# Reading the interface of a minibinder against caspase-3

The target is a segment of caspase-3 from Xenopus laevis, a protease that helps carry out apoptosis. Its site combines exposed strands, a helix and neighbouring loops rich in aromatic residues.

Target sequence: SCSEPREEIQRIPVEADFLYAYSTVPGYCSWRDKMDGSWFIQSLCKMIKLYGSHLELIQILTCVNHMVALDFETFHAKKQIPCVVSMLTKSFYFFK

Starting binder, 91 residues: ERGERDARPRRTLMLYQDRDAVYFIVFADNEEVRREFLRRFPRPLRELGADVSIRPFAAVPAHARRRIRKAARALGLEAPDDLLVVVRARQ

Predicted structure:
């Protein structure tokens, strides 16, 4: 048919090429230190600084999960675990 | 004035990769938390050599805006007022 309506762009799922990094699991709050800030943001920034030159994003986010889960707790022993949902179709690296 | 940790609503960081541009969108109920992310997250990226800017959502190309809006809607969220754009130099 006419240069026409070949679906010129292959249809892709709505959420393809997205990743969601949740600071915690559904139904739970995220924690922050008054002085040092959000546990999730602290850990994310630190892990990008340490590993952003050679690890893939998913690996970095796994390190974030580890740091948040292991290195933090409140006075009342509350804990937090972040959660990653990836629909990326290619590896993602921060470095050039 | 107690130096205690504070509980905050759950935060979602959405990443959308569109060719050479990567959009980071923060969804948070609390403006303080959103500002904390936007203030802190660019630094380690810039130290790695990434080109990072905060841009209004309206300035994002139309196709990307449509995709981001649909993704936000699927999460029950509205499109953000602004977002982080990361552009990488080719190797």
């Amino acid at each position: 048919s006419c240069s026409e309506p070949r679906e010129e762009i292959q249809r892709i799922p709505v959420e393809a090429d997205f990743l969601y990094a949740y600071s915690t699991v559904p139904g739970y709050c995220s924690w922050r230190d008054k002085m040092d800030g959000s546990w999730f943001i602290q850990s994310l920034c630190k892990m990008i600084k340490l590993y952003g030159s050679h690890l893939e994003l998913i690996q970095i986010l796994t390190c974030v999960n580890h740091m948040v889960a292991l290195d933090f707790e409140t006075f009342h022993a509350k804990k937090q675990i972040p959660c990653v949902v990836s629909m990326l179709t290619k590896s993602f690296y921060f470095f050039k | 004035e107690r130096g205690e940790r504070d509980a905050r609503p759950r935060r979602t960081l959405m990443l959308y990769q569109d060719r050479d541009a990567v959009y980071f969108i923060v969804f948070a109920d609390n403006e303080e938390v959103r500002r904390e992310f936007l203030r802190r997250f660019p630094r380690p990226l810039r130290e790695l050599g990434a080109d990072v800017s905060i841009r209004p959502f309206a300035a994002v190309p139309a196709h990307a805006r449509r995709r981001i809006r649909k993704a936000a809607r699927a999460l029950g969220l509205e499109a953000p007022d602004d977002l982080l754009v990361v552009v990488r130099a080719r190797q």

The binder pairs its first two strands with the target's strands and rests its helices alongside. All structures and binding outcomes here are computed, not measured. Each candidate is built from and compared with the incumbent, the best design up to that point.

## 1. Positions 10, 36, 44 and 49

With arginine 10 to threonine, glutamate 36 to threonine, proline 44 to glutamate and glycine 49 to leucine in place, the binder is predicted to match the incumbent. Thr36 gives up the salt bridge to target Arg32 and hydrogen bonding to target Ser38, while Leu49 gains packing against target Phe94 and Phe95. These changes may offset each other, and none is kept.

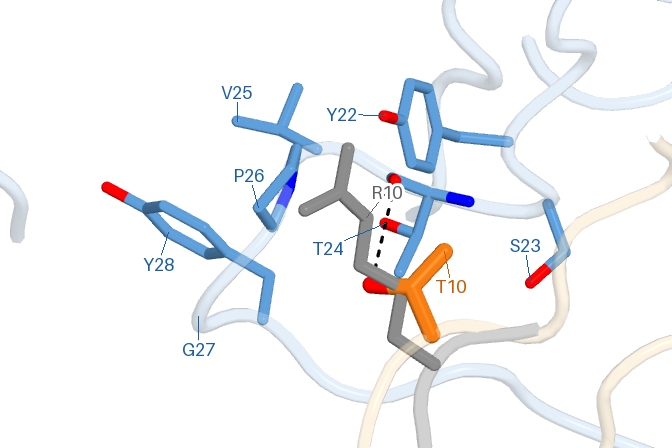
Arginine 10 (gray) to threonine (orange), with target residues including Tyr22, Ser23 and Thr24 in blue. Here and below, any dashes link polar atoms that lie close in one sampled model; the text counts only contacts that most of the models share.

## 2. Position 40

Introduced into the incumbent, arginine 40 to threonine produces a loss in predicted binding. From the first helix, arginine reaches the backbone of target Asp36 with a hydrogen bond and lies against target Ile41. Threonine only grazes the target. Its short reach may matter, as may its beta-branched shape, which suits helices poorly.

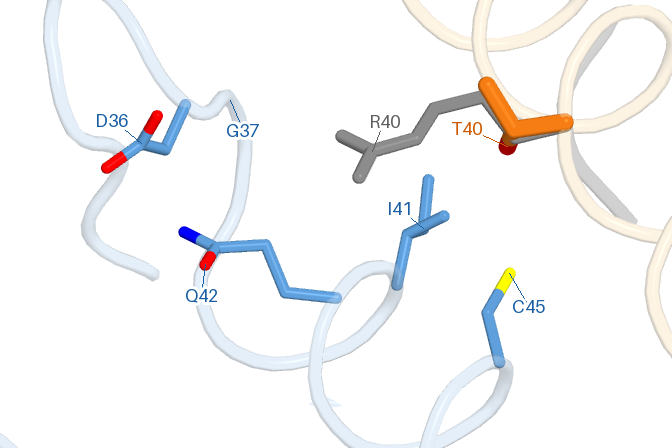
Arginine 40 to threonine, near target Asp36, Ile41 and Cys45.

## 3. Positions 1 and 11

For the candidate with glutamate 1 to asparagine and arginine 11 to glutamine, predicted binding far surpasses the incumbent's. Position 1 has no lasting target contact either way. Gln11, in the loop between the pairing strands, preserves the backbone hydrogen bonds to target Ser23 and adds one from its side chain. A neutral amide suiting this small polar residue is the likeliest explanation, though neither substitution is tested alone. Both carry forward.

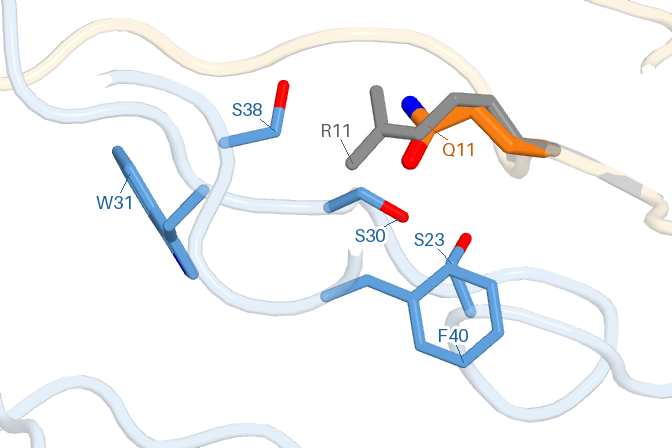
Arginine 11 to glutamine, near target Ser23, Ser38 and Phe40.

## 4. Positions 5 and 6

With arginine 5 to aspartate and aspartate 6 to glutamate, the binder is expected to perform about like the incumbent. On the first strand, position 5 swaps a salt bridge with target Asp33 for a like-charge encounter, while Glu6 gains a salt bridge to target Arg32. The effects plausibly cancel, and the incumbent stays.

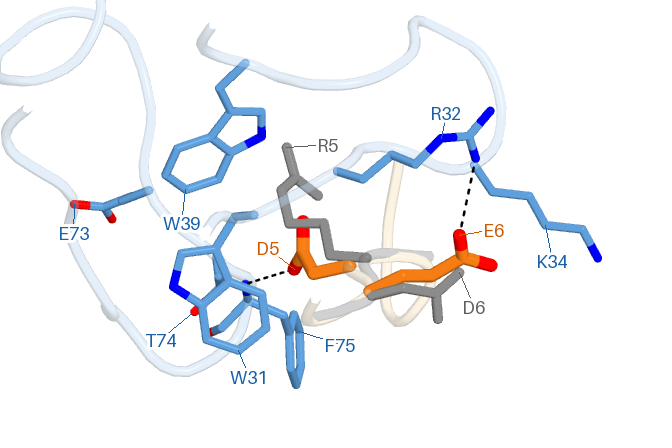
Arginine 5 to aspartate and aspartate 6 to glutamate, near target Trp31, Arg32 and Thr74.

## 5. Positions 8 and 91

Introducing arginine 8 to valine and glutamine 91 to arginine produces no net change in modelled binding. Val8 removes a positive charge beside target Arg32 and retains backbone pairing with target Ser30. However, binder Glu32 loses its salt bridge to that same arginine, which may offset any relief.

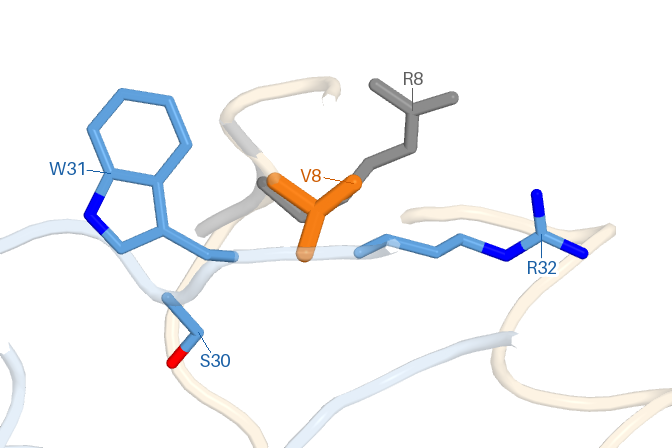
Arginine 8 to valine, beside target Ser30, Trp31 and Arg32.

## 6. Positions 36, 40, 67 and 90

Given glutamate 36 to tyrosine, arginine 40 to tyrosine, arginine 67 to leucine and arginine 90 to glutamine, predicted binding trails the incumbent's. The binder shifts, and both tyrosines settle against target Cys45. Hydrogen bonds to target Ser38, Asp36 and Ala16 disappear, along with a salt bridge to target Glu15. Packing seems a poor replacement for this polar network, but no single substitution can be blamed.

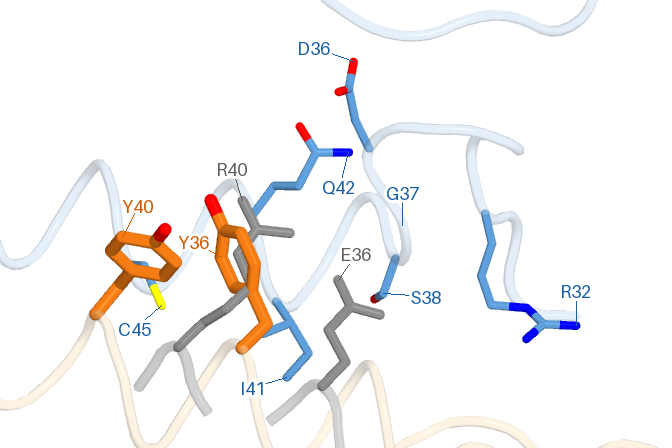
Glutamate 36 and arginine 40 to tyrosine, near target Asp36, Ser38 and Cys45.

## 7. Positions 7, 8, 36 and 91

With alanine 7 to phenylalanine, arginine 8 to phenylalanine, glutamate 36 to tyrosine and glutamine 91 to leucine, the binder is predicted to underperform the incumbent. Phe8 packs broadly, but Phe7 loses alanine's contact with target Trp31. Tyr36 trades hydrogen bonding with target Ser38 for a bond to the backbone of target Asp36. That tyrosine also appears in the previous candidate, making it a suspect, though an unproven one.

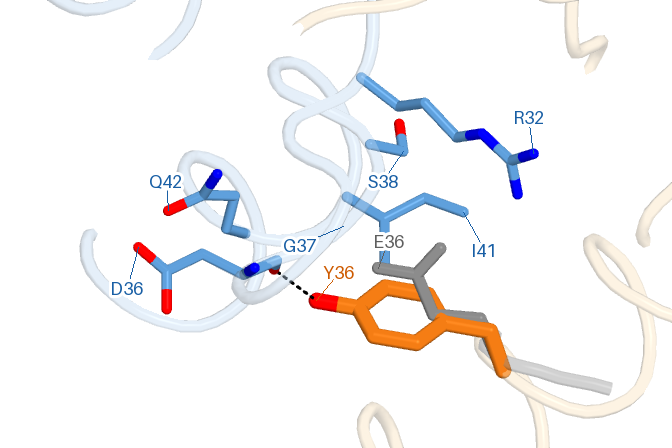
Glutamate 36 to tyrosine, near target Asp36, Ser38 and Ile41.

## 8. Positions 10, 24, 40 and 44

Together, arginine 10 to leucine, phenylalanine 24 to isoleucine, arginine 40 to threonine and proline 44 to methionine leave computed binding essentially unchanged. Leu10 still lies against target Tyr22, while Ile24 only brushes target Phe94. Thr40, unfavorable alone in the starting design, is tolerated here. A new salt bridge from binder Asp6 to target Arg32 may help compensate.

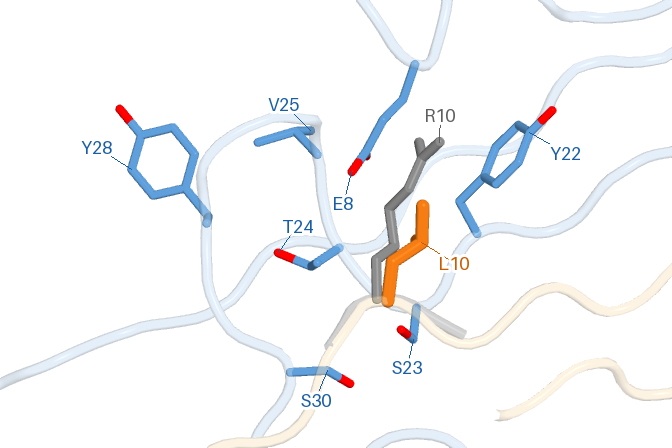
Arginine 10 to leucine, near target Glu8, Tyr22 and Thr24.

## 9. Positions 6, 12, 32 and 89

After aspartate 6 to alanine, threonine 12 to arginine, glutamate 32 to aspartate and alanine 89 to leucine, predicted binding resembles the incumbent's. Ala6 still pairs with target Arg32, since that bond uses only backbone. The binder's shorter Asp32 loses the salt bridge to this arginine, perhaps balanced by Leu89 reaching target Phe92 and Phe94.

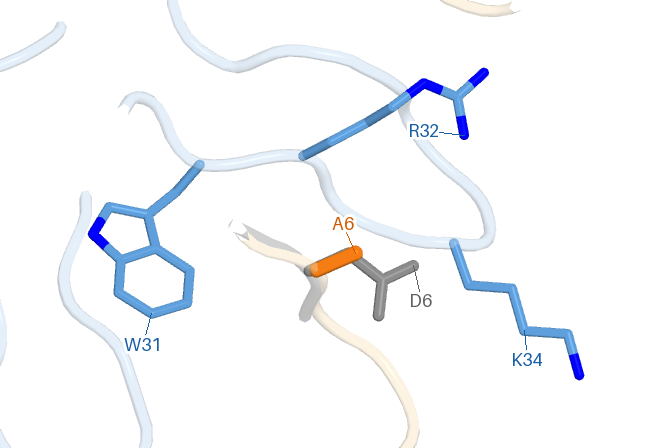
Aspartate 6 to alanine, beside target Trp31, Arg32 and Lys34.

## 10. Position 5

With arginine 5 to glutamine in place, the binder is predicted to slightly outperform the incumbent. Gln5 forgoes the salt bridge to target Asp33, rests against target Trp31, and hydrogen-bonds to the target backbone at Phe75 instead of Glu73. Aspartate makes similar contacts in candidate 4, so glutamine may offer that fit without the repulsion. It carries forward.

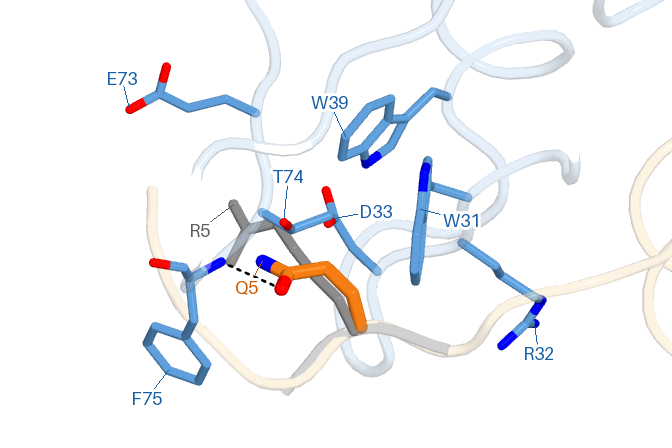
Arginine 5 to glutamine, near target Trp31, Asp33 and Phe75.

## 11. Positions 6, 44, 70 and 88

Introduced together, aspartate 6 to glutamate, proline 44 to alanine, lysine 70 to arginine and arginine 88 to isoleucine produce a slight gain in predicted binding. The longer Glu6 forms a salt bridge with target Arg32, Ile88 adds nonpolar contact with target Phe94, and Arg70 stays against target Val14. Alanine may also suit the first helix better than proline. Credit cannot be divided, and all four join the incumbent.

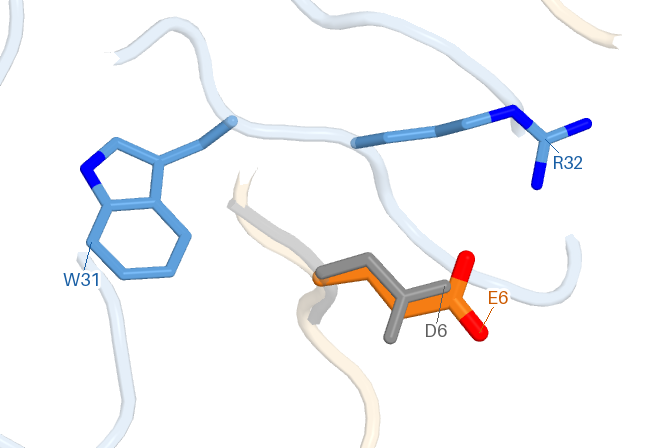
Aspartate 6 to glutamate, beside target Trp31 and Arg32.

## 12. Positions 14, 15, 17 and 28

For methionine 14 to valine, leucine 15 to valine, glutamine 17 to arginine and alanine 28 to serine, modelled binding is close to the incumbent's. Arg17 loses a hydrogen bond to the backbone of target Lys90, but the second strand still pairs with target Asp17 and Leu19, and Val14 still meets target Phe18 and Tyr20. Preserved pairing probably explains the tolerance.

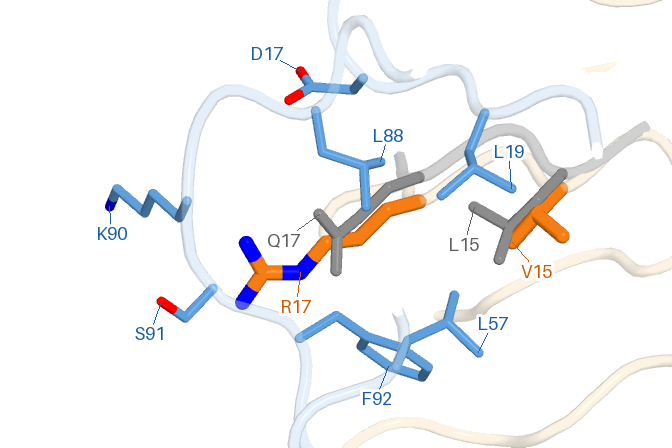
Glutamine 17 to arginine and leucine 15 to valine, near target Asp17, Leu19 and Phe92.

## 13. Position 37

With phenylalanine 37 to valine, the binder is expected to match the incumbent. The ring only skims target Ile41 and Leu44, whereas valine sits against that isoleucine. An aromatic side chain appears unnecessary at this point on the first helix.

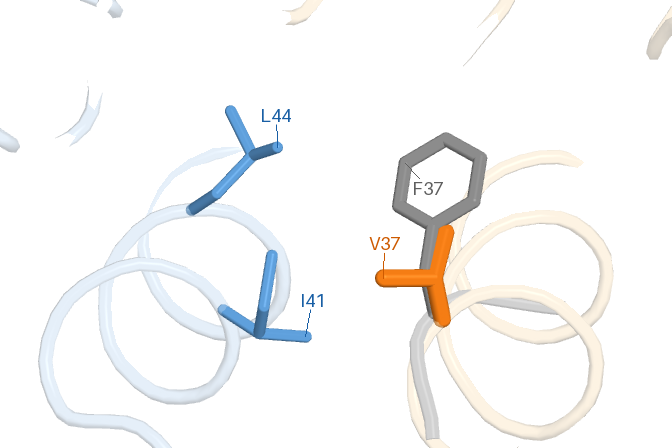
Phenylalanine 37 to valine, near target Ile41 and Leu44.

## 14. Position 45

Changing leucine 45 to tryptophan produces no net change in predicted binding. Tryptophan keeps this helix position against target Ile48 and Phe94 and extends to target Gly52. Meanwhile, binder Phe24 loses contact with target Phe92, so the extra bulk may simply redistribute packing.

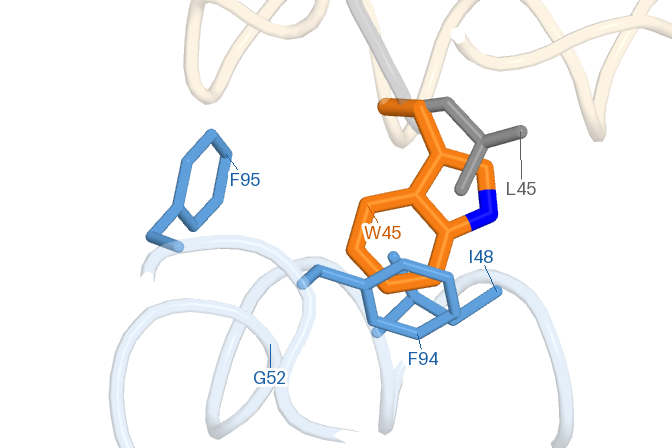
Leucine 45 to tryptophan, near target Ile48, Gly52 and Phe94.

## 15. Position 40

Computed binding by the arginine 40 to glutamine candidate resembles the incumbent's. Glutamine keeps contact with target Cys45 but loses the hydrogen bond to the backbone of target Asp36. That bond therefore looks dispensable here, suggesting that threonine's penalty in candidate 2 also depends on its shape or surroundings.

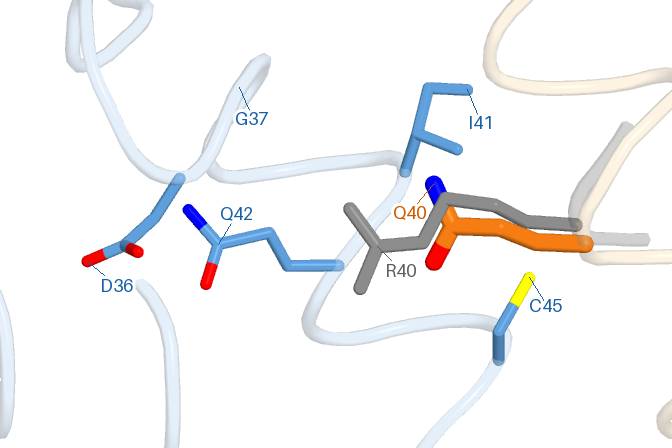
Arginine 40 to glutamine, near target Asp36, Gln42 and Cys45.

## 16. Positions 5 and 37

With glutamine 5 to histidine and phenylalanine 37 to tyrosine, the binder is predicted to stay level with the incumbent. His5 loses the hydrogen bond to the backbone of target Phe75 but adds packing with target Asp33 and Trp39, possibly an even trade. Tyr37, like phenylalanine, hardly engages the target.

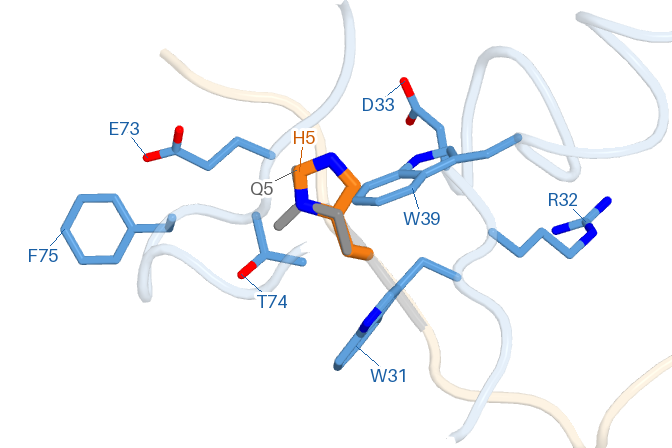
Glutamine 5 to histidine, near target Trp31, Asp33 and Trp39.

## 17. Position 15

Introduced into the incumbent, leucine 15 to isoleucine leaves predicted binding about the same. Ile15 retains backbone pairing with target Leu19 and adds side-chain contact with it and target Leu57. As with valine earlier, the exact aliphatic shape seems to matter little.

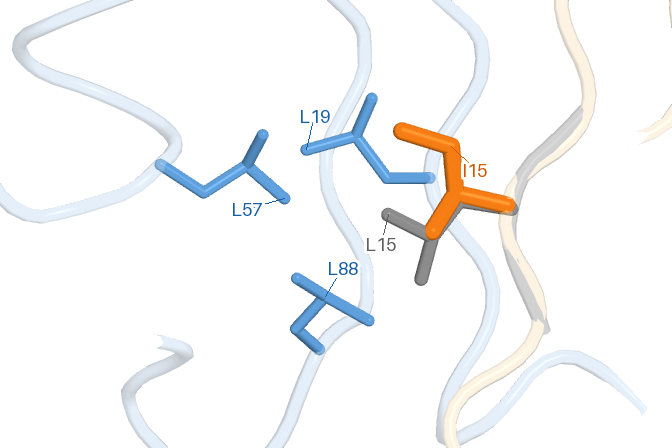
Leucine 15 to isoleucine, near target Leu19, Leu57 and Leu88.

## What this target wants from a binder

The best design overall is candidate 11, predicted to bind far better than the start, with a confidently modelled interface. It carries Asn1, Gln5, Glu6, Gln11, Ala44, Arg70 and Ile88.

Final sequence: NRGEQEARPRQTLMLYQDRDAVYFIVFADNEEVRREFLRRFPRALRELGADVSIRPFAAVPAHARRRIRRAARALGLEAPDDLLVVVIARQ

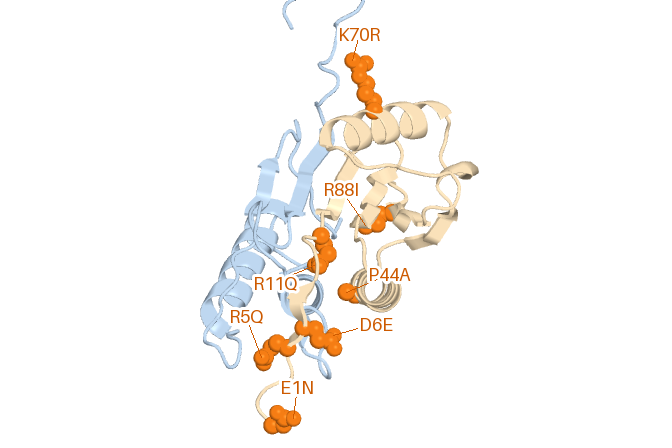
The final complex, with the target pale blue, the binder pale orange and side chains that differ from the start as orange spheres.

The predictions favor a binder that extends the target's strands through backbone pairing at binder positions 6, 8, 11, 13, 15 and 17. Several of these accept different side chains, but glutamine at 11, bonding to target Ser23, accompanies the largest gain. Glutamine at 5 helps slightly, with histidine a plausible alternative, and glutamate at 6 complements target Arg32.

Nonpolar packing surrounds this pairing. Binder Phe41, Leu45 and Leu48 cover target Ile48, binder Phe24 and Ile88 meet target Phe94, and binder Met14 and Tyr16 lie against target Phe18. Extra bulk at 45 brings no predicted benefit.

At the polar edges, the predictions favor retaining binder Glu36, Arg67 and either arginine or glutamine at 40, though none is shown to be essential. They argue against tyrosine at 36, present in both unfavorable combinations, against replacing those polar residues all at once, and, depending on context, against threonine at 40.